# Editing a minibinder against an Enterobacterales antitoxin

The target was an antitoxin from Enterobacterales, or possibly one domain of it.

Target sequence: MSKSYIVILQYLWCNETGGGIEYTSDCIKFDKRDMAIKHGFKLRESDDFNIGVIDGGKLISFDWMDKPVGESEDTLAQIAELIGLEDAAELREGAK

Starting minibinder, 93 residues: SDYTEEEIRQIAQDFVDEVMNAPDFEYLPGGRLTAFIWVDKDDNIIKQAVKTRSNRVYYRDEDGEIQRIPGGSFVFKNDNIKRAYKLTFEVEQ

Predicted starting complex, target first:
Amino acid sequence: MSKSYIVILQYLWCNETGGGIEYTSDCIKFDKRDMAIKHGFKLRESDDFNIGVIDGGKLISFDWMDKPVGESEDTLAQIAELIGLEDAAELREGAK
Amino acid sequence: SDYTEEEIRQIAQDFVDEVMNAPDFEYLPGGRLTAFIWVDKDDNIIKQAVKTRSNRVYYRDEDGEIQRIPGGSFVFKNDNIKRAYKLTFEVEQ
């Protein structure tokens, strides 16, 4: 079973109730890491993005380029929930 | 109308320097640090954070201590936020 790769962005926000730095992703899956990296540079016009590694439908790694950040399983699950990975991935795969 | 570019950059630089000297600071790939500053409608700085390229976020807690959040997602409440600034610093190893 092969891995897939997505681009994960952070964005700065504030509104009338608060502020923060949060994750987002278009959840487009790539077969190769370097294709995801190219996509990240296209989206950001910089290297300010991360690569999510997906195996078996789960986010198993959160990387900068090819270097894992070392996030715990709980943190990876939280990131996946914040970006809507399960819903976005199913939608894109089911579109025909 | 609020802070000049020079003023906000100096404020950010000062916090970046403080974070880099914090005991828990991890200097991971790249050398880029990104500073974030939130200001309220009275132009008070209400929150600052620094993000590494590995997406670790450092911020000052209510006791004045530098804290780290693994994974980088950081949320706070404030009813009086006006705007936020994002500044990038390249740091030599």
């Amino acid at each position: 079973m092969s891995k897939s790769y997505i681009v994960i962005l952070q964005y700065l926000w504030c509104n009338e109730t608060g502020g923060g730095i949060e994750y987002t992703s278009d959840c487009i899956k790539f077969d190769k890491r370097d294709m995801a990296i190219k996509h990240g540079f296209k989206l950001r016009e910089s290297d300010d993005f991360n690569i999510g590694v997906i195996d078996g439908g789960k986010l198993i790694s959160f990387d900068w380029m090819d270097k894992p950040v070392g996030e715990s399983e709980d943190t990876l699950a939280q990131i996946a929930e914040l970006i809507g990975l399960e819903d976005a991935a199913e939608l894109r795969e089911g579109a025909k | 109308s609020d802070y000049t570019e020079e003023e906000i950059r100096q404020i950010a630089q000062d916090f970046v320097d403080e974070v880099m000297n914090a005991p828990d600071f991890e200097y991971l790939p790249g050398g880029r640090l990104t500073a974030f500053i939130w200001v309220d409608k009275d132009d008070n700085i209400i929150k600052q954070a620094v993000k590494t390229r590995s997406n670790r976020v450092y911020y000052r807690d209510e006791d004045g201590e530098i804290q780290r959040i693994p994974g980088g997602s950081f949320v706070f409440k404030n009813d009086n936020i006006k705007r936020a600034y994002k500044l990038t610093f390249e740091v030599e190893q």

The target site centred on strands bearing Q10, L12, C14, I21 and Y23, bordered by a helix and by loops containing T17, D47, D48, W64 and E71. Structures and outcomes alike were computed, not measured, with each verdict resting on how a predicted interface scored.

## Trial 1

D79A scored level with the starting design. This binder loop residue only grazed target E16 and T17, and alanine still grazed E16, so the carboxylate appeared dispensable. The edit was not kept.

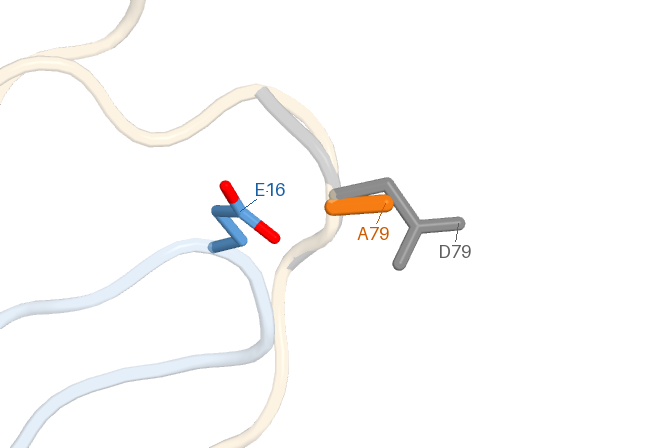
D79A near target E16, with the old side chain gray, the new one orange and target residues blue. Dashes in these pictures mark polar contacts in a single prediction; the text follows the consensus of the predictions, so the two can differ.

## Trial 2

E65D left predicted affinity essentially unchanged. Neither acid made steady contact with the target from this spot on binder strand 4, and the starting design remained the working design.

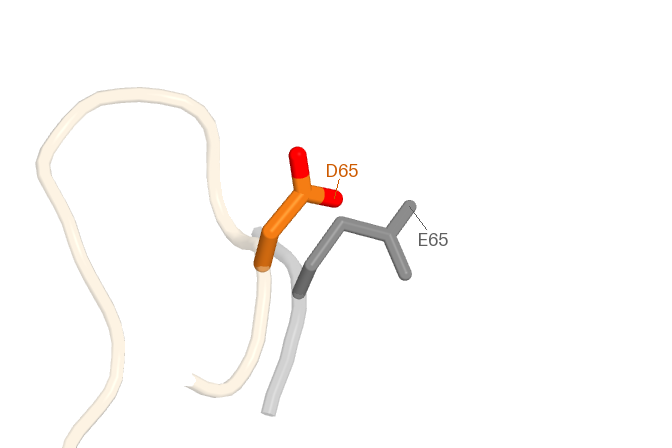
E65D, with no target residue close enough to draw.

## Trial 3

With N78D, predicted affinity rose. Both loop residues made the same backbone-to-backbone hydrogen bond with target T17, so local contacts did not explain the gain. The pose shifted: binder T34 met target L12, binder F36 moved from target I21 to C14, and binder R32 lost its salt bridge to target D47. The edit was carried forward.

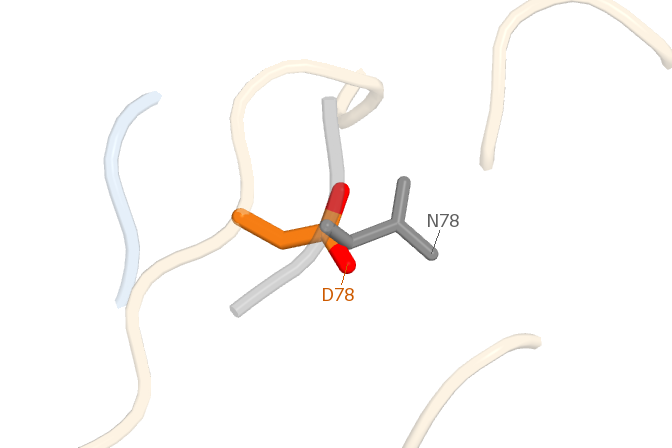
N78D, with the old binder laid onto the new pose and no target residue close enough to draw.

## Trial 4

G72H was predicted to bind more tightly. The loop glycine had offered only backbone hydrogen bonds to target Y23 and E71. Histidine lay against target Y23 and helix residues T75, Q78 and L82, and hydrogen-bonded to Q78. A ring that can both pack and hydrogen-bond plausibly suited this partly polar surface. It joined the working design.

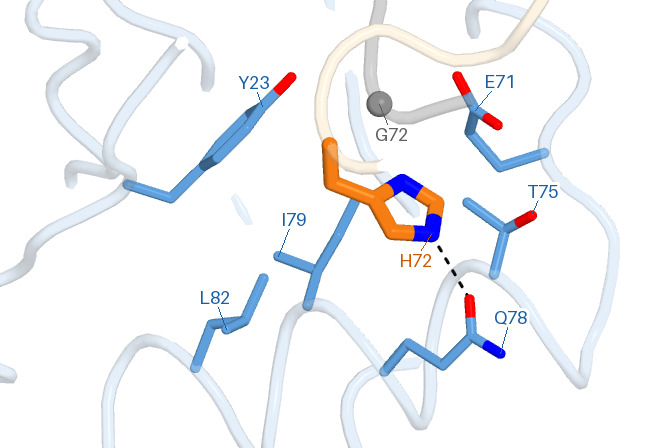
G72H among target Y23, E71, T75, Q78, I79 and L82.

## Trial 5

K86P scored below the working design and was dropped. From strand 6, lysine had lain along target L12 and C14, hydrogen-bonded to the L12 backbone and formed a salt bridge with D47. Proline retained only the C14 contact, probably lacking the reach and charge for the rest.

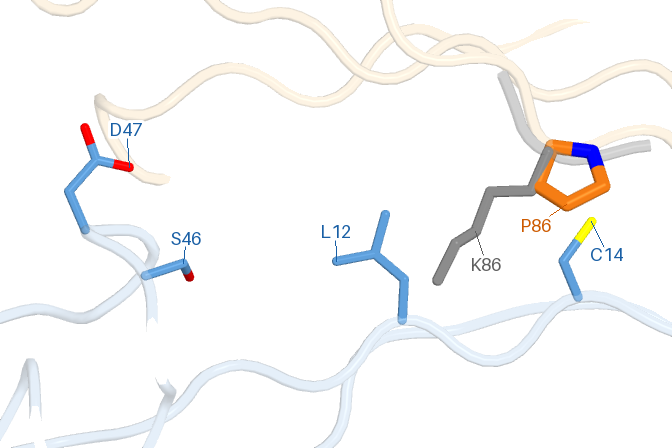
K86P beside target L12, C14, S46 and D47.

## Trial 6

P29N/R83Q/A84D was expected to be a much weaker binder and was discarded. Loop position 29 lost a backbone hydrogen bond to target W64, and on strand 6, position 83 lost a faint touch on target E16. A84 had nestled against target C14 and N15, whereas aspartate met only C14. Crowding there may have loosened neighbouring contacts, but no edit was isolated.

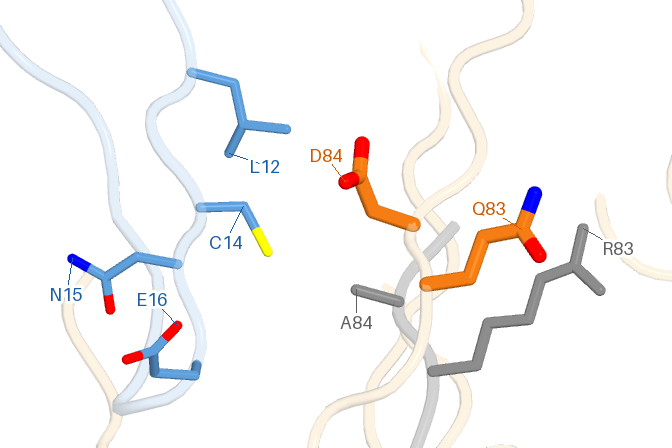
A84D and R83Q near target L12, C14, N15 and E16.

## Trial 7

R32Y/K51Y/R53T/S54T scored above the working design and replaced it. On strand 2, Y51 preserved lysine's contacts with target Q10, L12 and I21 and added a hydrogen bond to Y23. In the following loop, T53 traded a salt bridge with target D48 for side-chain hydrogen bonds to Q10 and N50, while T54 still rested on target V69.

On strand 1, Y32 gave up another D48 salt bridge but removed a positive charge near target R44. Neutral hydrogen bonding and packing seemed to serve well here, though the credit belonged to the set.

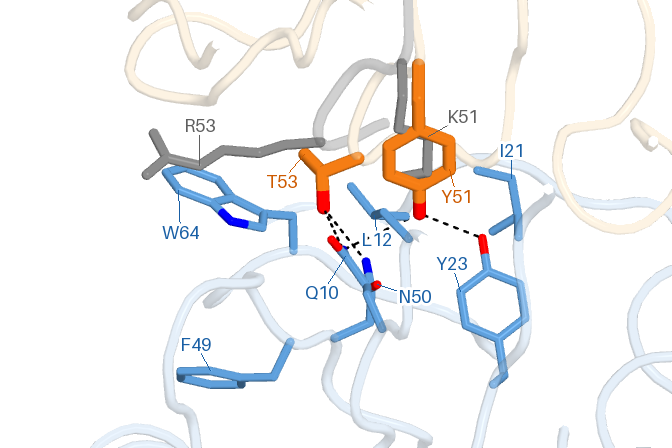
R53T and K51Y amid target Q10, L12, I21, Y23, N50 and W64.

## Trial 8

Predicted affinity fell with D78L, which was not kept. Leucine preserved the backbone bond to target T17 and added packing on G18, but binder contacts with target W64 and I21 disappeared elsewhere. The loop may prefer a small polar residue, although local contacts did not account for the fall.

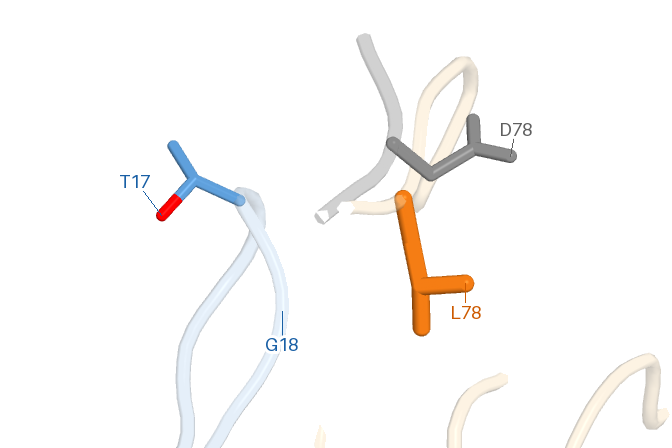
D78L beside target T17 and G18.

## Trial 9

R56N/K82A/Y85F scored far below the working design and was set aside. On strand 3, R56 had formed a salt bridge with target E71, while asparagine made no steady contact. Strand 6 positions 82 and 85 only brushed the target before and after. The missing charge pair was the likeliest cause, though it was not tested alone.

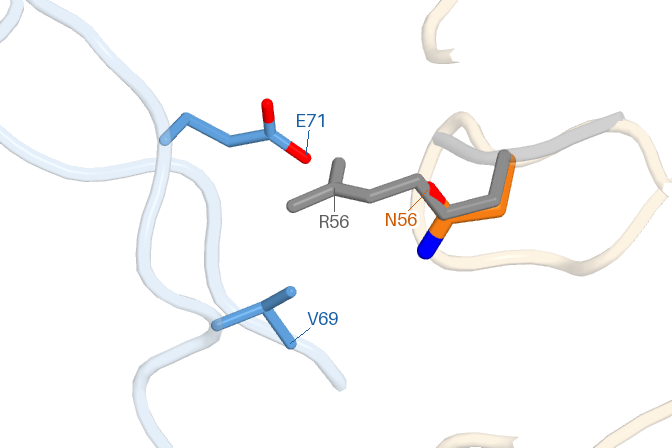
R56N near target V69 and E71.

## Trial 10

F36E was predicted to bind far more weakly and was rejected. The strand 1 phenylalanine had covered target L12, C14 and I21, whereas glutamate merely skimmed W13 and C14. This nonpolar patch probably lost its cover and offered nothing to offset burying a charge.

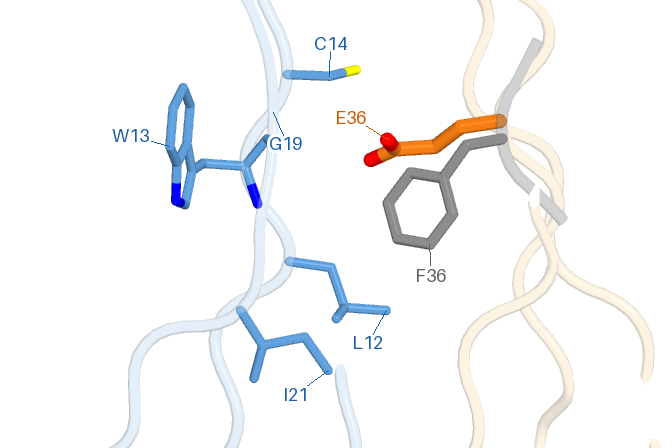
F36E facing target L12, W13, C14, G19 and I21.

## Trial 11

Y51L lowered predicted affinity, so tyrosine stayed. Leucine lost the hydrogen bonds to target Q10 and Y23 and hardly reached L12 and I21. Hydrophobicity alone seemed insufficient where the longer tyrosine could both pack and reach polar partners.

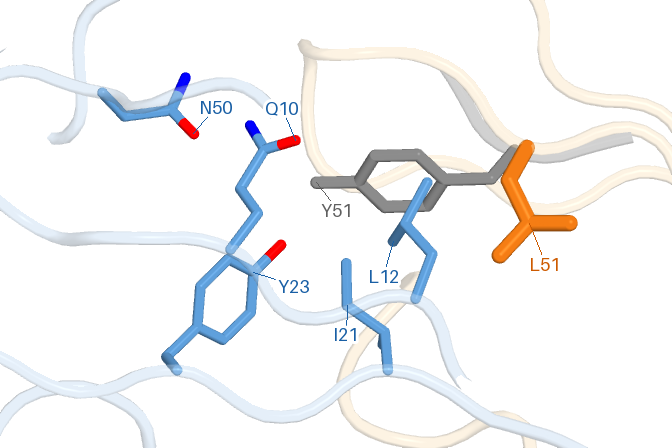
Y51L near target Q10, L12, I21, Y23 and N50.

## Trial 12

G31W/W38Y/N55W was expected to be a far weaker binder and was not adopted. On strand 1, W31 found no steady partner, and Y38 lost tryptophan's packing on target G19 and its hydrogen bond to the N15 backbone, bonding to G19 instead. On strand 3, W55 added packing on target I79 but forfeited asparagine's hydrogen bonds to Y23 and E71. Any of the three could have contributed.

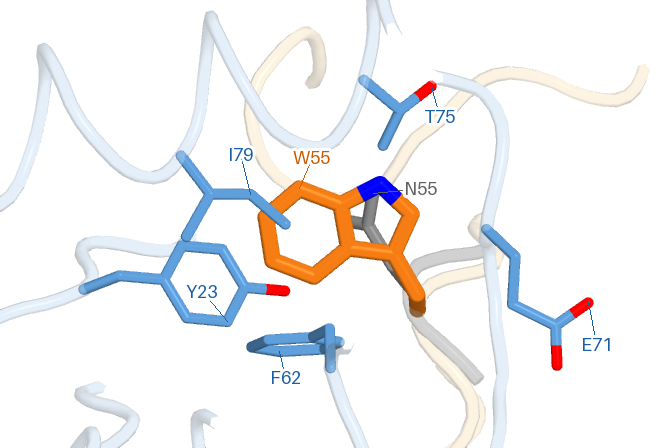
N55W among target Y23, F62, E71, T75 and I79.

## Trial 13

With Y32E/N55G/F74R, predicted affinity fell steeply, and the working design stood. The variant could not be placed reliably on the target, so its contacts were unknown. Previously, Y32 had grazed target D48, N55 had hydrogen-bonded to target Y23 and E71, and loop residue F74 had lain on target G20. Losing asparagine's bonds was one possible cause, as in trial 12.

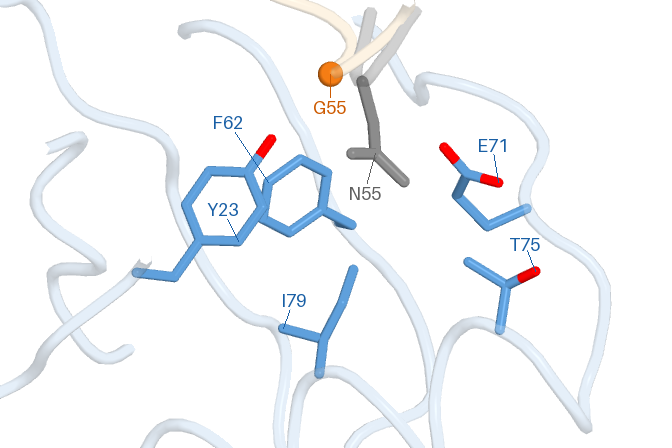
N55G laid onto the earlier design's pose, near target Y23, F62, E71, T75 and I79.

## Trial 14

G31S/G71A/D78N was predicted to bind more tightly and became the working design. S31 on strand 1 and A71 in a loop turned glancing contacts with target W64 and I21, respectively, into packing, perhaps by filling small gaps. N78 restored the starting residue and kept the backbone bond to target T17. The shares could not be separated, but a negative charge at 78 was evidently not essential.

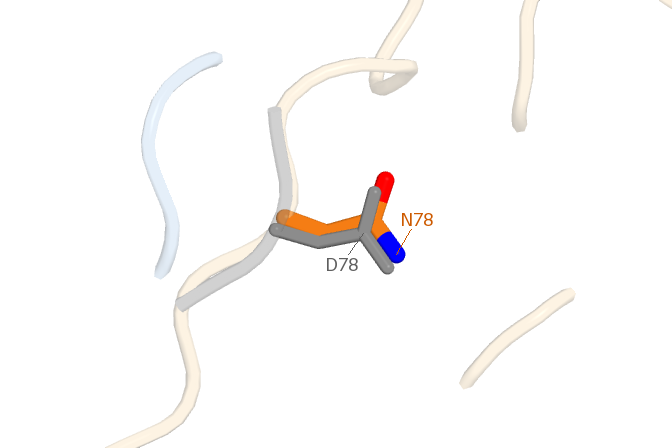
D78N, with no target residue close enough to draw.

## Trial 15

S31A/R56Y/A84L scored well below the working design, a large fall, and was dropped. A31 still lay against target W64, but Y56 lost the E71 salt bridge and L84 lost contact with target N15. As in trial 6, enlarging position 84 coincided with binder T34, F36 and W38 losing contacts with target L12, C14 and N15, respectively. Both crowding and the lost charge were plausible causes.

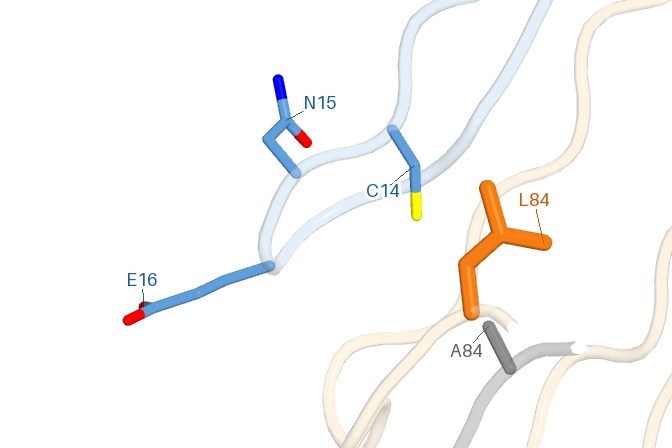
A84L beside target C14, N15 and E16.

## Trial 16

T53V made no appreciable difference to predicted affinity and was not retained. Valine lost the side-chain hydrogen bonds to target Q10 and N50 but kept the backbone bond to N50 and the packing on W64. Threonine's shape therefore seemed to matter more than its hydroxyl.

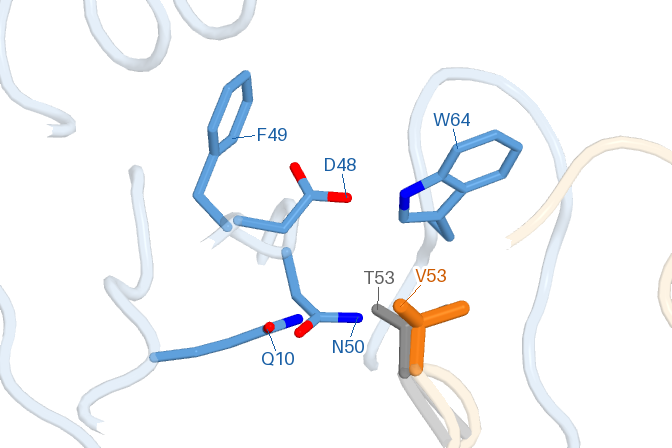
T53V near target Q10, D48, F49, N50 and W64.

## The final design

The best design came from trial 14 and differed from the start by G31S/R32Y/K51Y/R53T/S54T/G71A/G72H. It was predicted to bind far more tightly than the start, with a confidently modelled interface.

Final sequence: SDYTEEEIRQIAQDFVDEVMNAPDFEYLPGSYLTAFIWVDKDDNIIKQAVYTTTNRVYYRDEDGEIQRIPAHSFVFKNDNIKRAYKLTFEVEQ

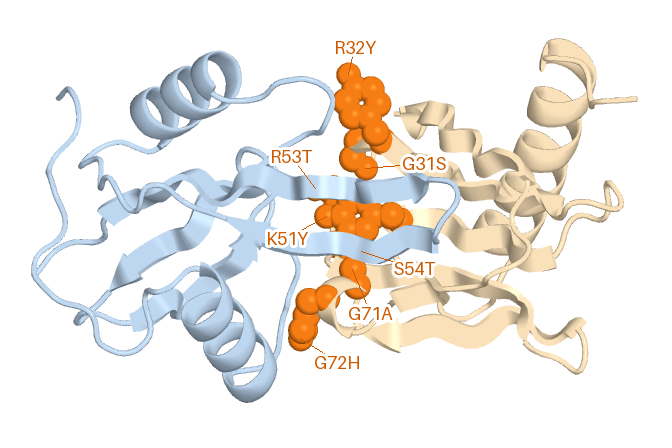
The whole final complex, with the target pale blue, the binder pale orange and side chains that differ from the start as orange spheres.

## What this target wants

The predictions favored nonpolar cover for target L12, C14 and I21, with polar contacts around the edges. Single edits supported phenylalanine at binder 36, tyrosine at 51 reaching target Q10 and Y23, histidine at 72 against the target helix, and lysine at 86 reaching target D47. Binder 53 accepted threonine or valine beside target W64, and 78 did well with aspartate or asparagine, its backbone bonded to target T17.

Grouped edits suggested, less firmly, keeping binder W38 over target C14 and G18, N55 bonded to target Y23 and E71, R56 paired with target E71, and small residues at 31, 71 and 84.

The predictions disfavored a negative charge at binder 36, leucine at 51 or 78, proline at 86 and, tentatively, anything larger than alanine at 84. The edits at peripheral positions 65 and 79 offered no predicted gain.